Interviewer: The target is a polymer-forming cytoskeletal protein from Shewanella: MFKRNKSTSELTYIAKSTCISGDTEFAGDALIGGQLKGQVISQGQITIEHEGTIQGQAQCYEMRIAGHFIGQLSCEKVIIMSTGTLEGEVASNQMEIHEGGQFIGMRIKETVNLLEGTQLFDDEKLKKLQELSAA

The starting design is an 86-residue minibinder: GLLLFKDEDYKIAIMEGGDVRVVDKNGNSRDAKWYEIYFFKDGKYEIAGSAYSPEQVRERLKELFPDDPELAEKVFKKFLEFLKKQ

Predicted starting complex, target first:
């Protein structure tokens, strides 16, 4: 079995004790053992390892979460592993949850382009709930 | 769909959030309905829990009301009635 060729197929590994704040862009796949804060972008797969954390905004093809993601995520597919937690808002065409994994937040079944300044949610669902409850 | 439950002390909403794929501990997967549980606090609804089965909705309700299991069961029974109307 093979994957479609990429111009850059290298893997970046961020070690457990590493902490990066700011905007991070990976040319391909990444394994996050440490902490990233801010905007994270990849054209490929990002895996947050058991001790890893991303806090902020992320855009990628596939996000696998064994550690913690906090914030806004846009991707084709998100996979929450049995040890993983996603807290926040997700735009993804596909979501997979392994038993034990946690998602606390809201999801829409589509992707958005965070690079163009698109806001992930404006809480329309929650505003609708409040309007109906007040009636 | 959307269930709204209200009594003198609590406002709770349970909403279908779409479909997810669930993988069990043996590696078997299934499609499941995603449910979102909201709790009204400080003038607004906030997400309080989520579930991918009616049984898990029951578990989440028990977690939200650990000191009032009768309320948790009451809300769950209303949720079951809502599902039957679907």
């Amino acid at each position: 079995m093979f994957k479609r060729n990429k111009s850059t197929s290298e893997l970046t590994y961020i070690a457990k004790s590493t902490c990066i704040s700011g905007d991070t862009e990976f040319a391909g796949d990444a394994l996050i053992g440490g902490q990233l804060k801010g905007q994270v972008i990849s054209q490929g797969q990002i895996t947050i390892e058991h001790e890893g954390t991303i806090q902020g905004q992320a855009q990628c093809y596939e996000m696998r979460i064994a550690g913690h993601f906090i914030g806004q995520l846009s991707c084709e597919k998100v996979i929450i592993m049995s040890t993983g937690t996603l807290e926040g808002e997700v735009a993804s065409n596909q979501m997979e949850i392994h038993e034990g994994g946690q998602f606390i937040g809201m999801r829409i079944k589509e992707t958005v382009n965070l690079l163009e300044g698109t806001q992930l949610f404006d809480d329309e669902k929650l505003k609708k709930l409040q309007e109906l409850s007040a009636a | 769909g959307l269930l709204l439950f209200k009594d003198e002390d609590y406002k709770i909403a349970i909403m279908e959030g779409g479909d997810v794929r669930v993988v069990d501990k043996n590696g078997n997967s299934r499609d499941a309905k995603w449910y979102e549980i909201y709790f009204f606090k400080d003038g607004k609804y906030e997400i309080a829990g989520s579930a991918y089965s009616p049984e898990q909705v029951r578990e989440r309700l028990k977690e939200l009301f650990p000191d009032d299991p009768e309320l948790a069961e009451k809300v769950f029974k209303k949720f079951l009635e809502f599902l039957k109307k679907q």

Where do they meet?

Designer: The binder's second strand pairs with the target's backbone from Met95 to Glu99. Its sheet also faces the target's Phe103 to Arg107 and a helix bearing Leu129 and Leu132. All structures and effects here come from computed predictions, not measurements.

Interviewer: Suppose the binder carries M15F/R21K/D24E. Is it predicted to bind more poorly?

Designer: No, about as well, and the working design stays. Phe15 adds contact with the target's Lys128, while Glu24 only grazes Glu99, as aspartate does. Lys21 keeps arginine's backbone hydrogen bonds to the target's Met95 and Ile97, which need no particular side chain.

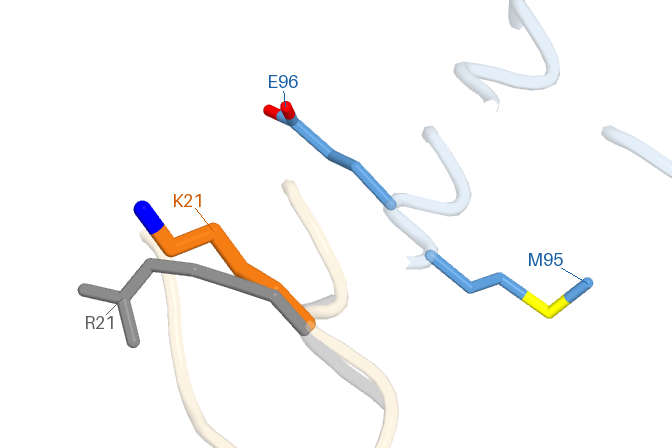
R21K beside the target's Met95 and Glu96, with the old side chain gray, the new one orange and target residues blue. Dashes in these pictures mark polar contacts in a single prediction; the text counts only contacts that most of the models share.

Interviewer: Is Y38T/Y45W/Y52N predicted to bind less or more avidly?

Designer: Far less avidly, with no reliable placement on the target. The binder's Tyr38 and Tyr45 lie against the target's helix around Leu129, and Tyr52 touches Ile97. Shrinking two rings and enlarging the third plausibly spoils that nonpolar fit.

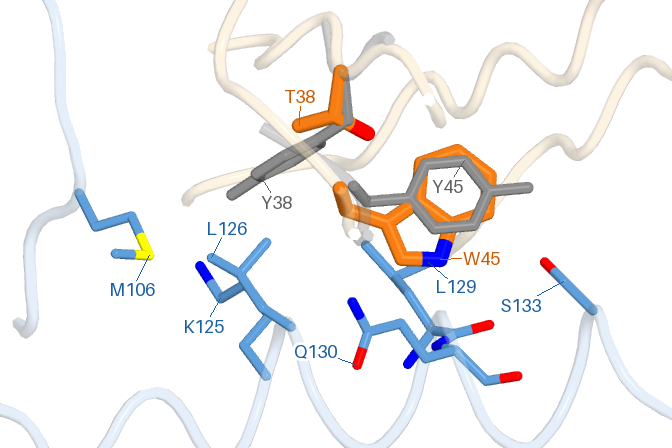
Y45W and Y38T laid onto the earlier pose, near the target's Leu126, Leu129 and Ser133.

Interviewer: Consider R21Y/D24E/K25L. Does it raise, lower or preserve predicted binding?

Designer: It lowers it sharply, leaving no dependable complex. Arg21 belongs to the paired strand and lies against the target's Glu96, while Asp24 and Lys25 just brush Glu99. D24E is tolerated in the first mutant, so removing two positive charges near those glutamates is the likelier cause.

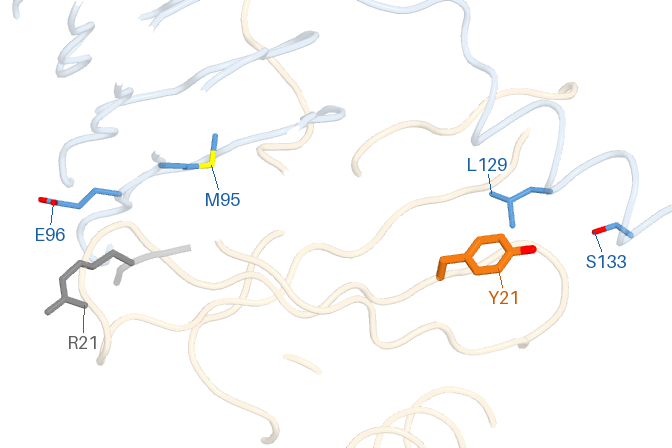
R21Y laid onto the earlier pose, near the target's Met95 and Glu96.

Interviewer: Would V22L/I47F count as affinity-maturing in the prediction?

Designer: Yes, predicted affinity improves, and this becomes the working design. Leu22, like valine, hardly reaches the target's Ile97. In the fourth strand, Phe47 keeps isoleucine's contact with the target's Gly105 and adds Met106. Glycine leaves room for a flat ring, which may explain the gain, though neither mutation appears alone. The binder's Glu36 also gains a hydrogen bond to the backbone of Arg107.

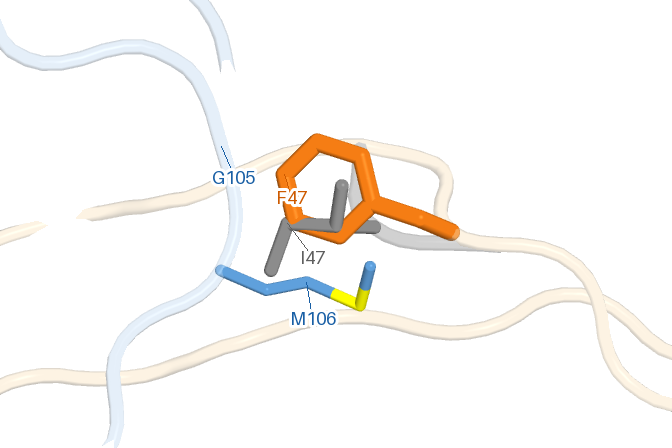
I47F beside the target's Gly105 and Met106.

Interviewer: Would L4A/Y45R be expected to bind less well?

Designer: Yes, much weaker binding is predicted, and the binder's position is uncertain. Leu4 and Tyr45 cover leucines of the target's helix. Alanine offers little surface and arginine brings charge to an oily patch, so either could be at fault.

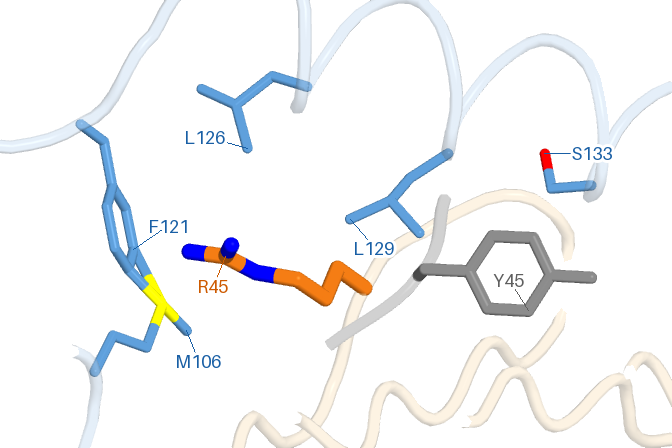
Y45R near the target's Leu126, Leu129 and Ser133.

Interviewer: Suppose S50R/Y52M is present. Is a poorer binder predicted?

Designer: Yes, a far poorer one, with no trustworthy arrangement. Ser50 hydrogen-bonds to the backbone of the target's Phe103, and Tyr52 rests against Ile97. Arginine may be too long for that close approach, and methionine lacks tyrosine's flat face.

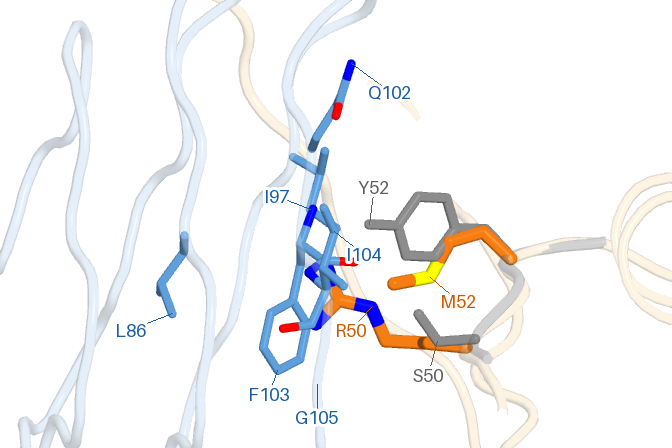
S50R and Y52M laid onto the earlier pose, near the target's Ile97 and Phe103.

Interviewer: Is V20W/D24H/E36K expected to bind less or more avidly?

Designer: Much less avidly; no convincing complex emerges. Glu36 forms a salt bridge with the target's Lys125 and accepts a backbone hydrogen bond from Arg107, and lysine can do neither. Tryptophan may also crowd the target's Met95, where Val20 fits. Position 24 has little contact to lose.

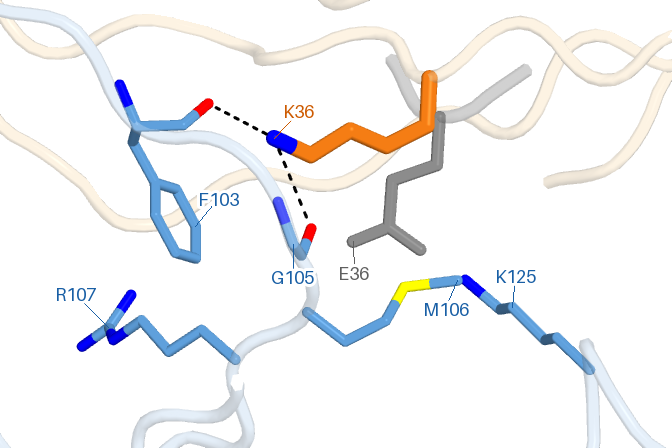
E36K near the target's Met106, Arg107 and Lys125.

Interviewer: Consider K11V/D24T. What happens to predicted binding?

Designer: It drops. Neither lysine nor valine at 11 holds a lasting contact with the target, and Thr24 skims Glu99 just as aspartate does. The contacts don't explain this loss.

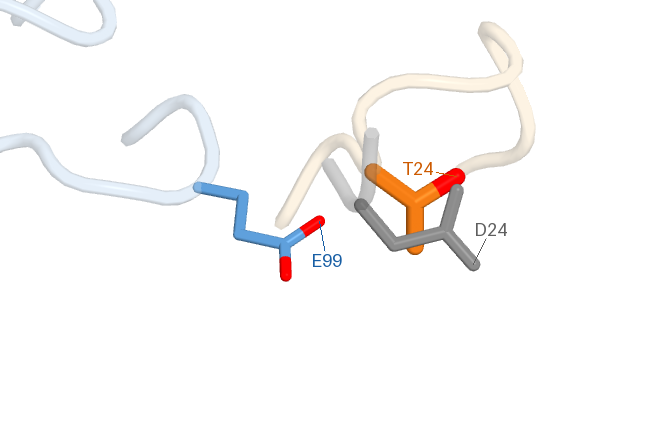
D24T beside the target's Glu99.

Interviewer: Would W34L/S50N be predicted to mature affinity?

Designer: Yes, the predicted gain is large, and both mutations enter the working design. In the third strand, Leu34 keeps tryptophan's contact with the target's Phe103 and adds Arg107. Asn50 trades serine's hydrogen bond to the Phe103 backbone for one to the Gly105 backbone, while resting against Phe103. The binder's Gly17 and Asp19 also gain polar links to Arg107 and Lys109, respectively. I infer that a smaller residue at 34 and a longer polar one at 50 seat the sheet better together.

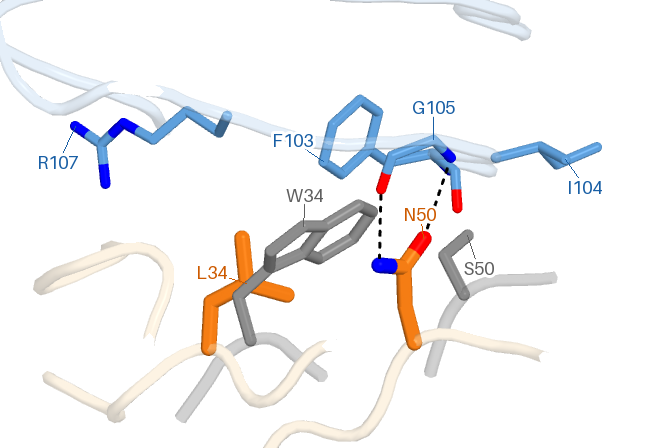
W34L and S50N beside the target's Phe103, Gly105 and Arg107.

Interviewer: Is weaker binding expected from L2E/L4I/E16R?

Designer: No, better binding is predicted, so all three carry forward. Position 4 moves from the target's Leu132 to Glu131 and Ala135, and the binder's unchanged Lys6 now hydrogen-bonds to the backbone of Leu132, Ser133 and Ala135. A helix end exposes carbonyl oxygens, which suit lysine's positive tip. Glu2 only grazes the target and Arg16 has no stable contact, so the gain may come from this rearrangement.

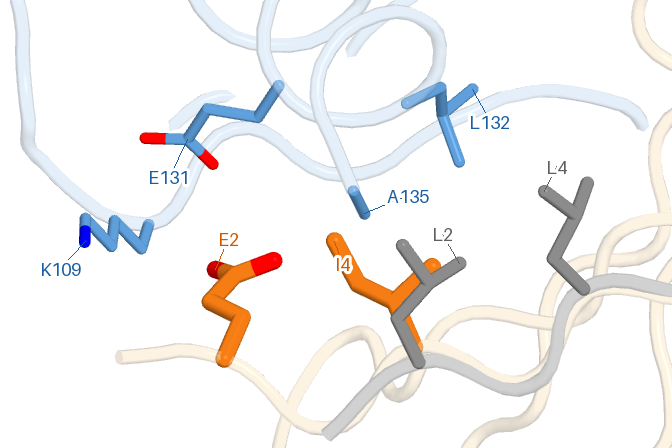
L4I and L2E, with the old binder laid onto the new pose, near the target's Lys109, Glu131 and Ala135.

Interviewer: Suppose we have K6R/Y45F. Does predicted binding become poorer?

Designer: Yes, poorer. Arg6 touches the target's Leu132 but loses lysine's hydrogen bonds, and Ile4 leaves Glu131 and Ala135. Phe45 keeps tyrosine's contact with Leu132 and adds a backbone hydrogen bond to Ser133. The altered hold on the helix end may contribute, but so may the missing tyrosine hydroxyl.

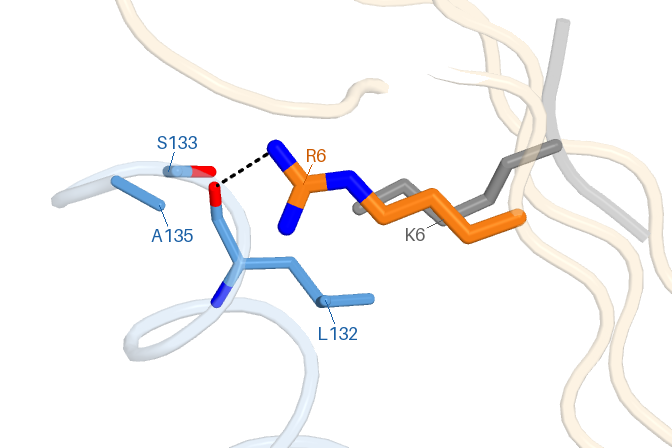
K6R beside the target's Leu132, Ser133 and Ala135.

Interviewer: Does V20R/L34M come out less or more avid in the prediction?

Designer: Far less avid, without a credible binding position. Val20 nestles against the target's Met95 and Ile97, where a charge would probably be costly to bury. Methionine could also fit Phe103 and Arg107 less well than Leu34 does.

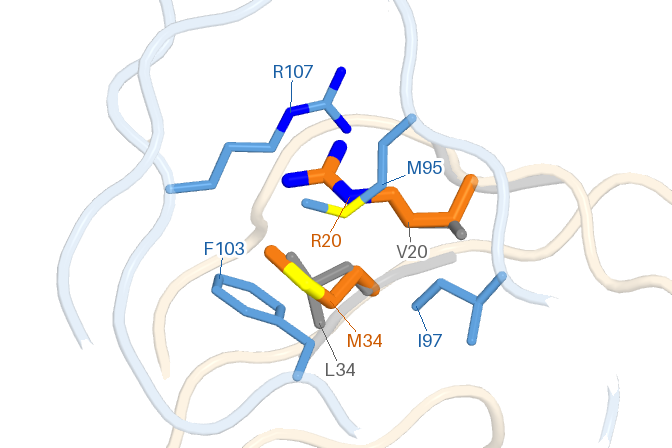
V20R and L34M laid onto the earlier pose, near the target's Met95, Ile97, Phe103 and Arg107.

Interviewer: Consider K6F/N50S. Does expected binding rise, fall or hold?

Designer: It falls steeply, and the binder shifts. Phe6 cannot make lysine's hydrogen bonds and scarcely meets the target's Ser133. Ser50 bonds to the Phe103 backbone again, giving up Gly105. Two polar anchors change together, so their shares are unclear.

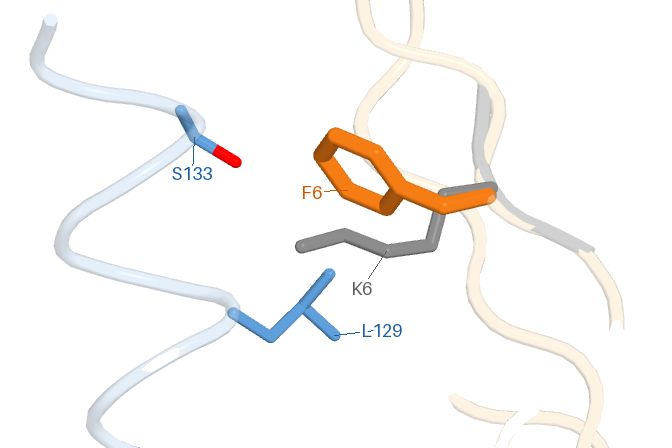
K6F, with the old binder laid onto the new pose, near the target's Leu129 and Ser133.

Interviewer: Would K6I/R21Y/N50M mature predicted affinity?

Designer: No, it erodes it badly, and the pose moves. Ile6 settles against the target's Leu129, abandoning the helix end. Met50 still touches Phe103 but has no hydrogen bond to Gly105. Tyr21 retains the strand pairing, which points toward the lost polar contacts at 6 and 50.

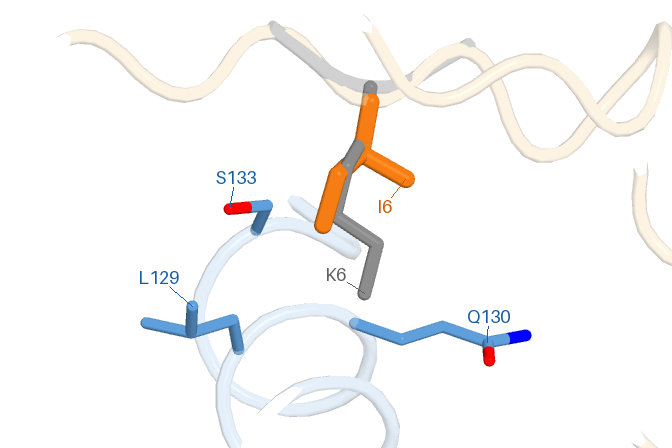
K6I, with the old binder laid onto the new pose, near the target's Leu129, Gln130 and Ser133.

Interviewer: Would I4L/N50S, which restores two starting residues, be expected to bind less well?

Designer: Yes, far weaker binding is predicted, in a shifted pose. Leu4 loses isoleucine's contacts with the target's Glu131 and Ala135, and Ser50 again exchanges Gly105 for Phe103. Lys6, though unchanged, lets go of Ser133 and Ala135. Both N50S mutants fare badly, which implicates serine without isolating it.

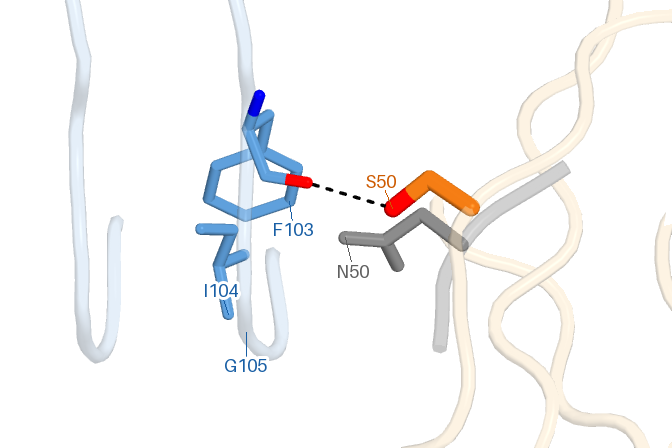
N50S beside the target's Phe103, Ile104 and Gly105.

Interviewer: Suppose I4W/F47L/N50I is present. Is that a poorer binder by prediction?

Designer: Yes. Trp4 moves to the target's Lys128 and Leu132, and Lys6 loses Ser133 and Ala135. Leu47 touches Ile104 and Gly105, as phenylalanine now does. Ile50 keeps Phe103, but its side chain cannot hydrogen-bond to Gly105. Nonpolar contact apparently does not make up for what is lost.

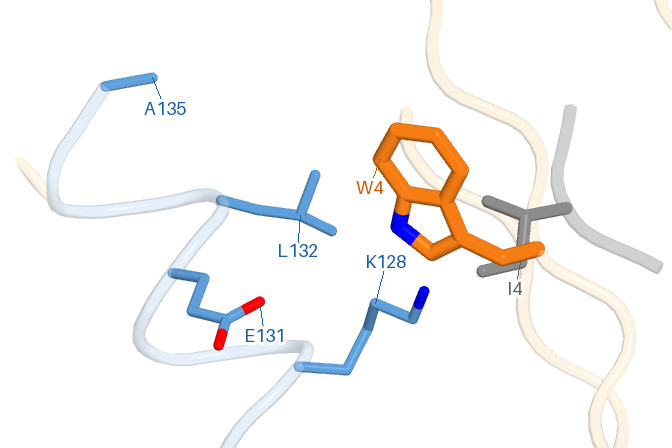
I4W near the target's Lys128, Glu131, Leu132 and Ala135.

Interviewer: Is K6H/V20M modelled as less or more avid?

Designer: About equally avid, so the working design stays. Met20 keeps valine's contacts with the target's Met95 and Ile97, as a flexible nonpolar chain can. His6 touches Leu132 without lysine's hydrogen bonds, and Ile4 loses its contacts. New contacts from the binder's Met15 and Glu36 may compensate, so the bonds from Lys6 seem replaceable.

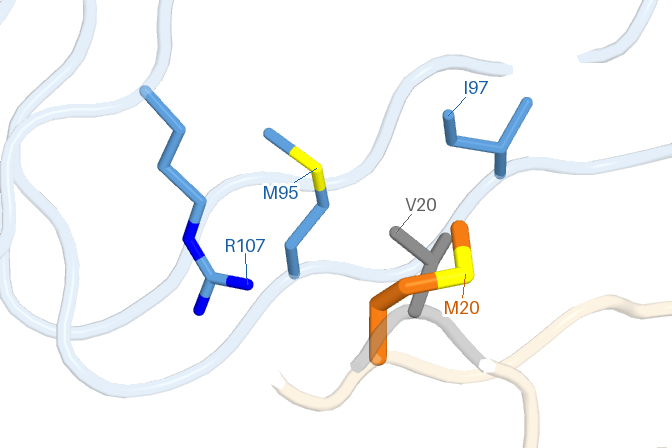
V20M near the target's Met95, Ile97 and Arg107.

Interviewer: Which design is best overall?

Designer: The one combining V22L/I47F, W34L/S50N and L2E/L4I/E16R, which has a confidently modelled interface and is predicted to bind far better than the start: GELIFKDEDYKIAIMRGGDVRLVDKNGNSRDAKLYEIYFFKDGKYEFAGNAYSPEQVRERLKELFPDDPELAEKVFKKFLEFLKKQ

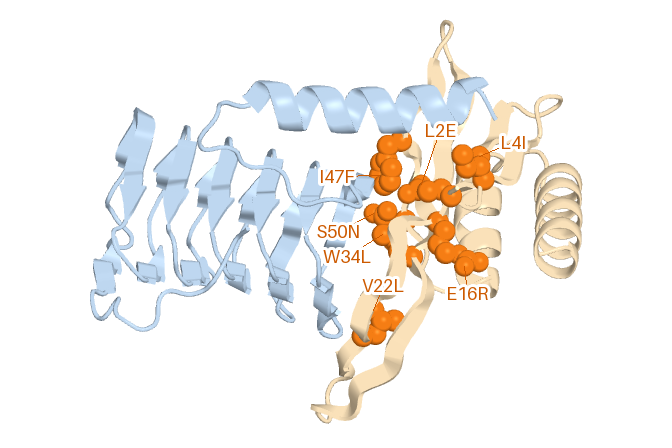
The final complex, with the target pale blue, the binder pale orange and side chains that differ from the start as orange spheres.

Interviewer: What does this target want from a binder?

Designer: The predictions favor a strand that pairs with the target's Met95 to Glu99 through the backbone of binder residues 21 and 23. Beside it, they favor valine or methionine at 20 and tyrosine at 52, covering Met95 and Ile97.

Along the target's Phe103 to Arg107, they favor leucine at 34, phenylalanine at 47 and asparagine at 50, which reaches the Gly105 backbone; every mutant replacing that asparagine is predicted to bind worse. Glutamate at 36 suits the Arg107 backbone and a nearby target lysine.

At the helix, they favor tyrosines at 38 and 45 and Met15 around the target's Leu132, with Ile4 and Lys6 at its end, although a mutant with His6 does about as well.

They disfavor arginine at 20, 45 or 50, tryptophan at 20, charge reversal at 36, and nonpolar residues at 6 or 50. Since the mutations always come in groups, each single-position preference remains an inference.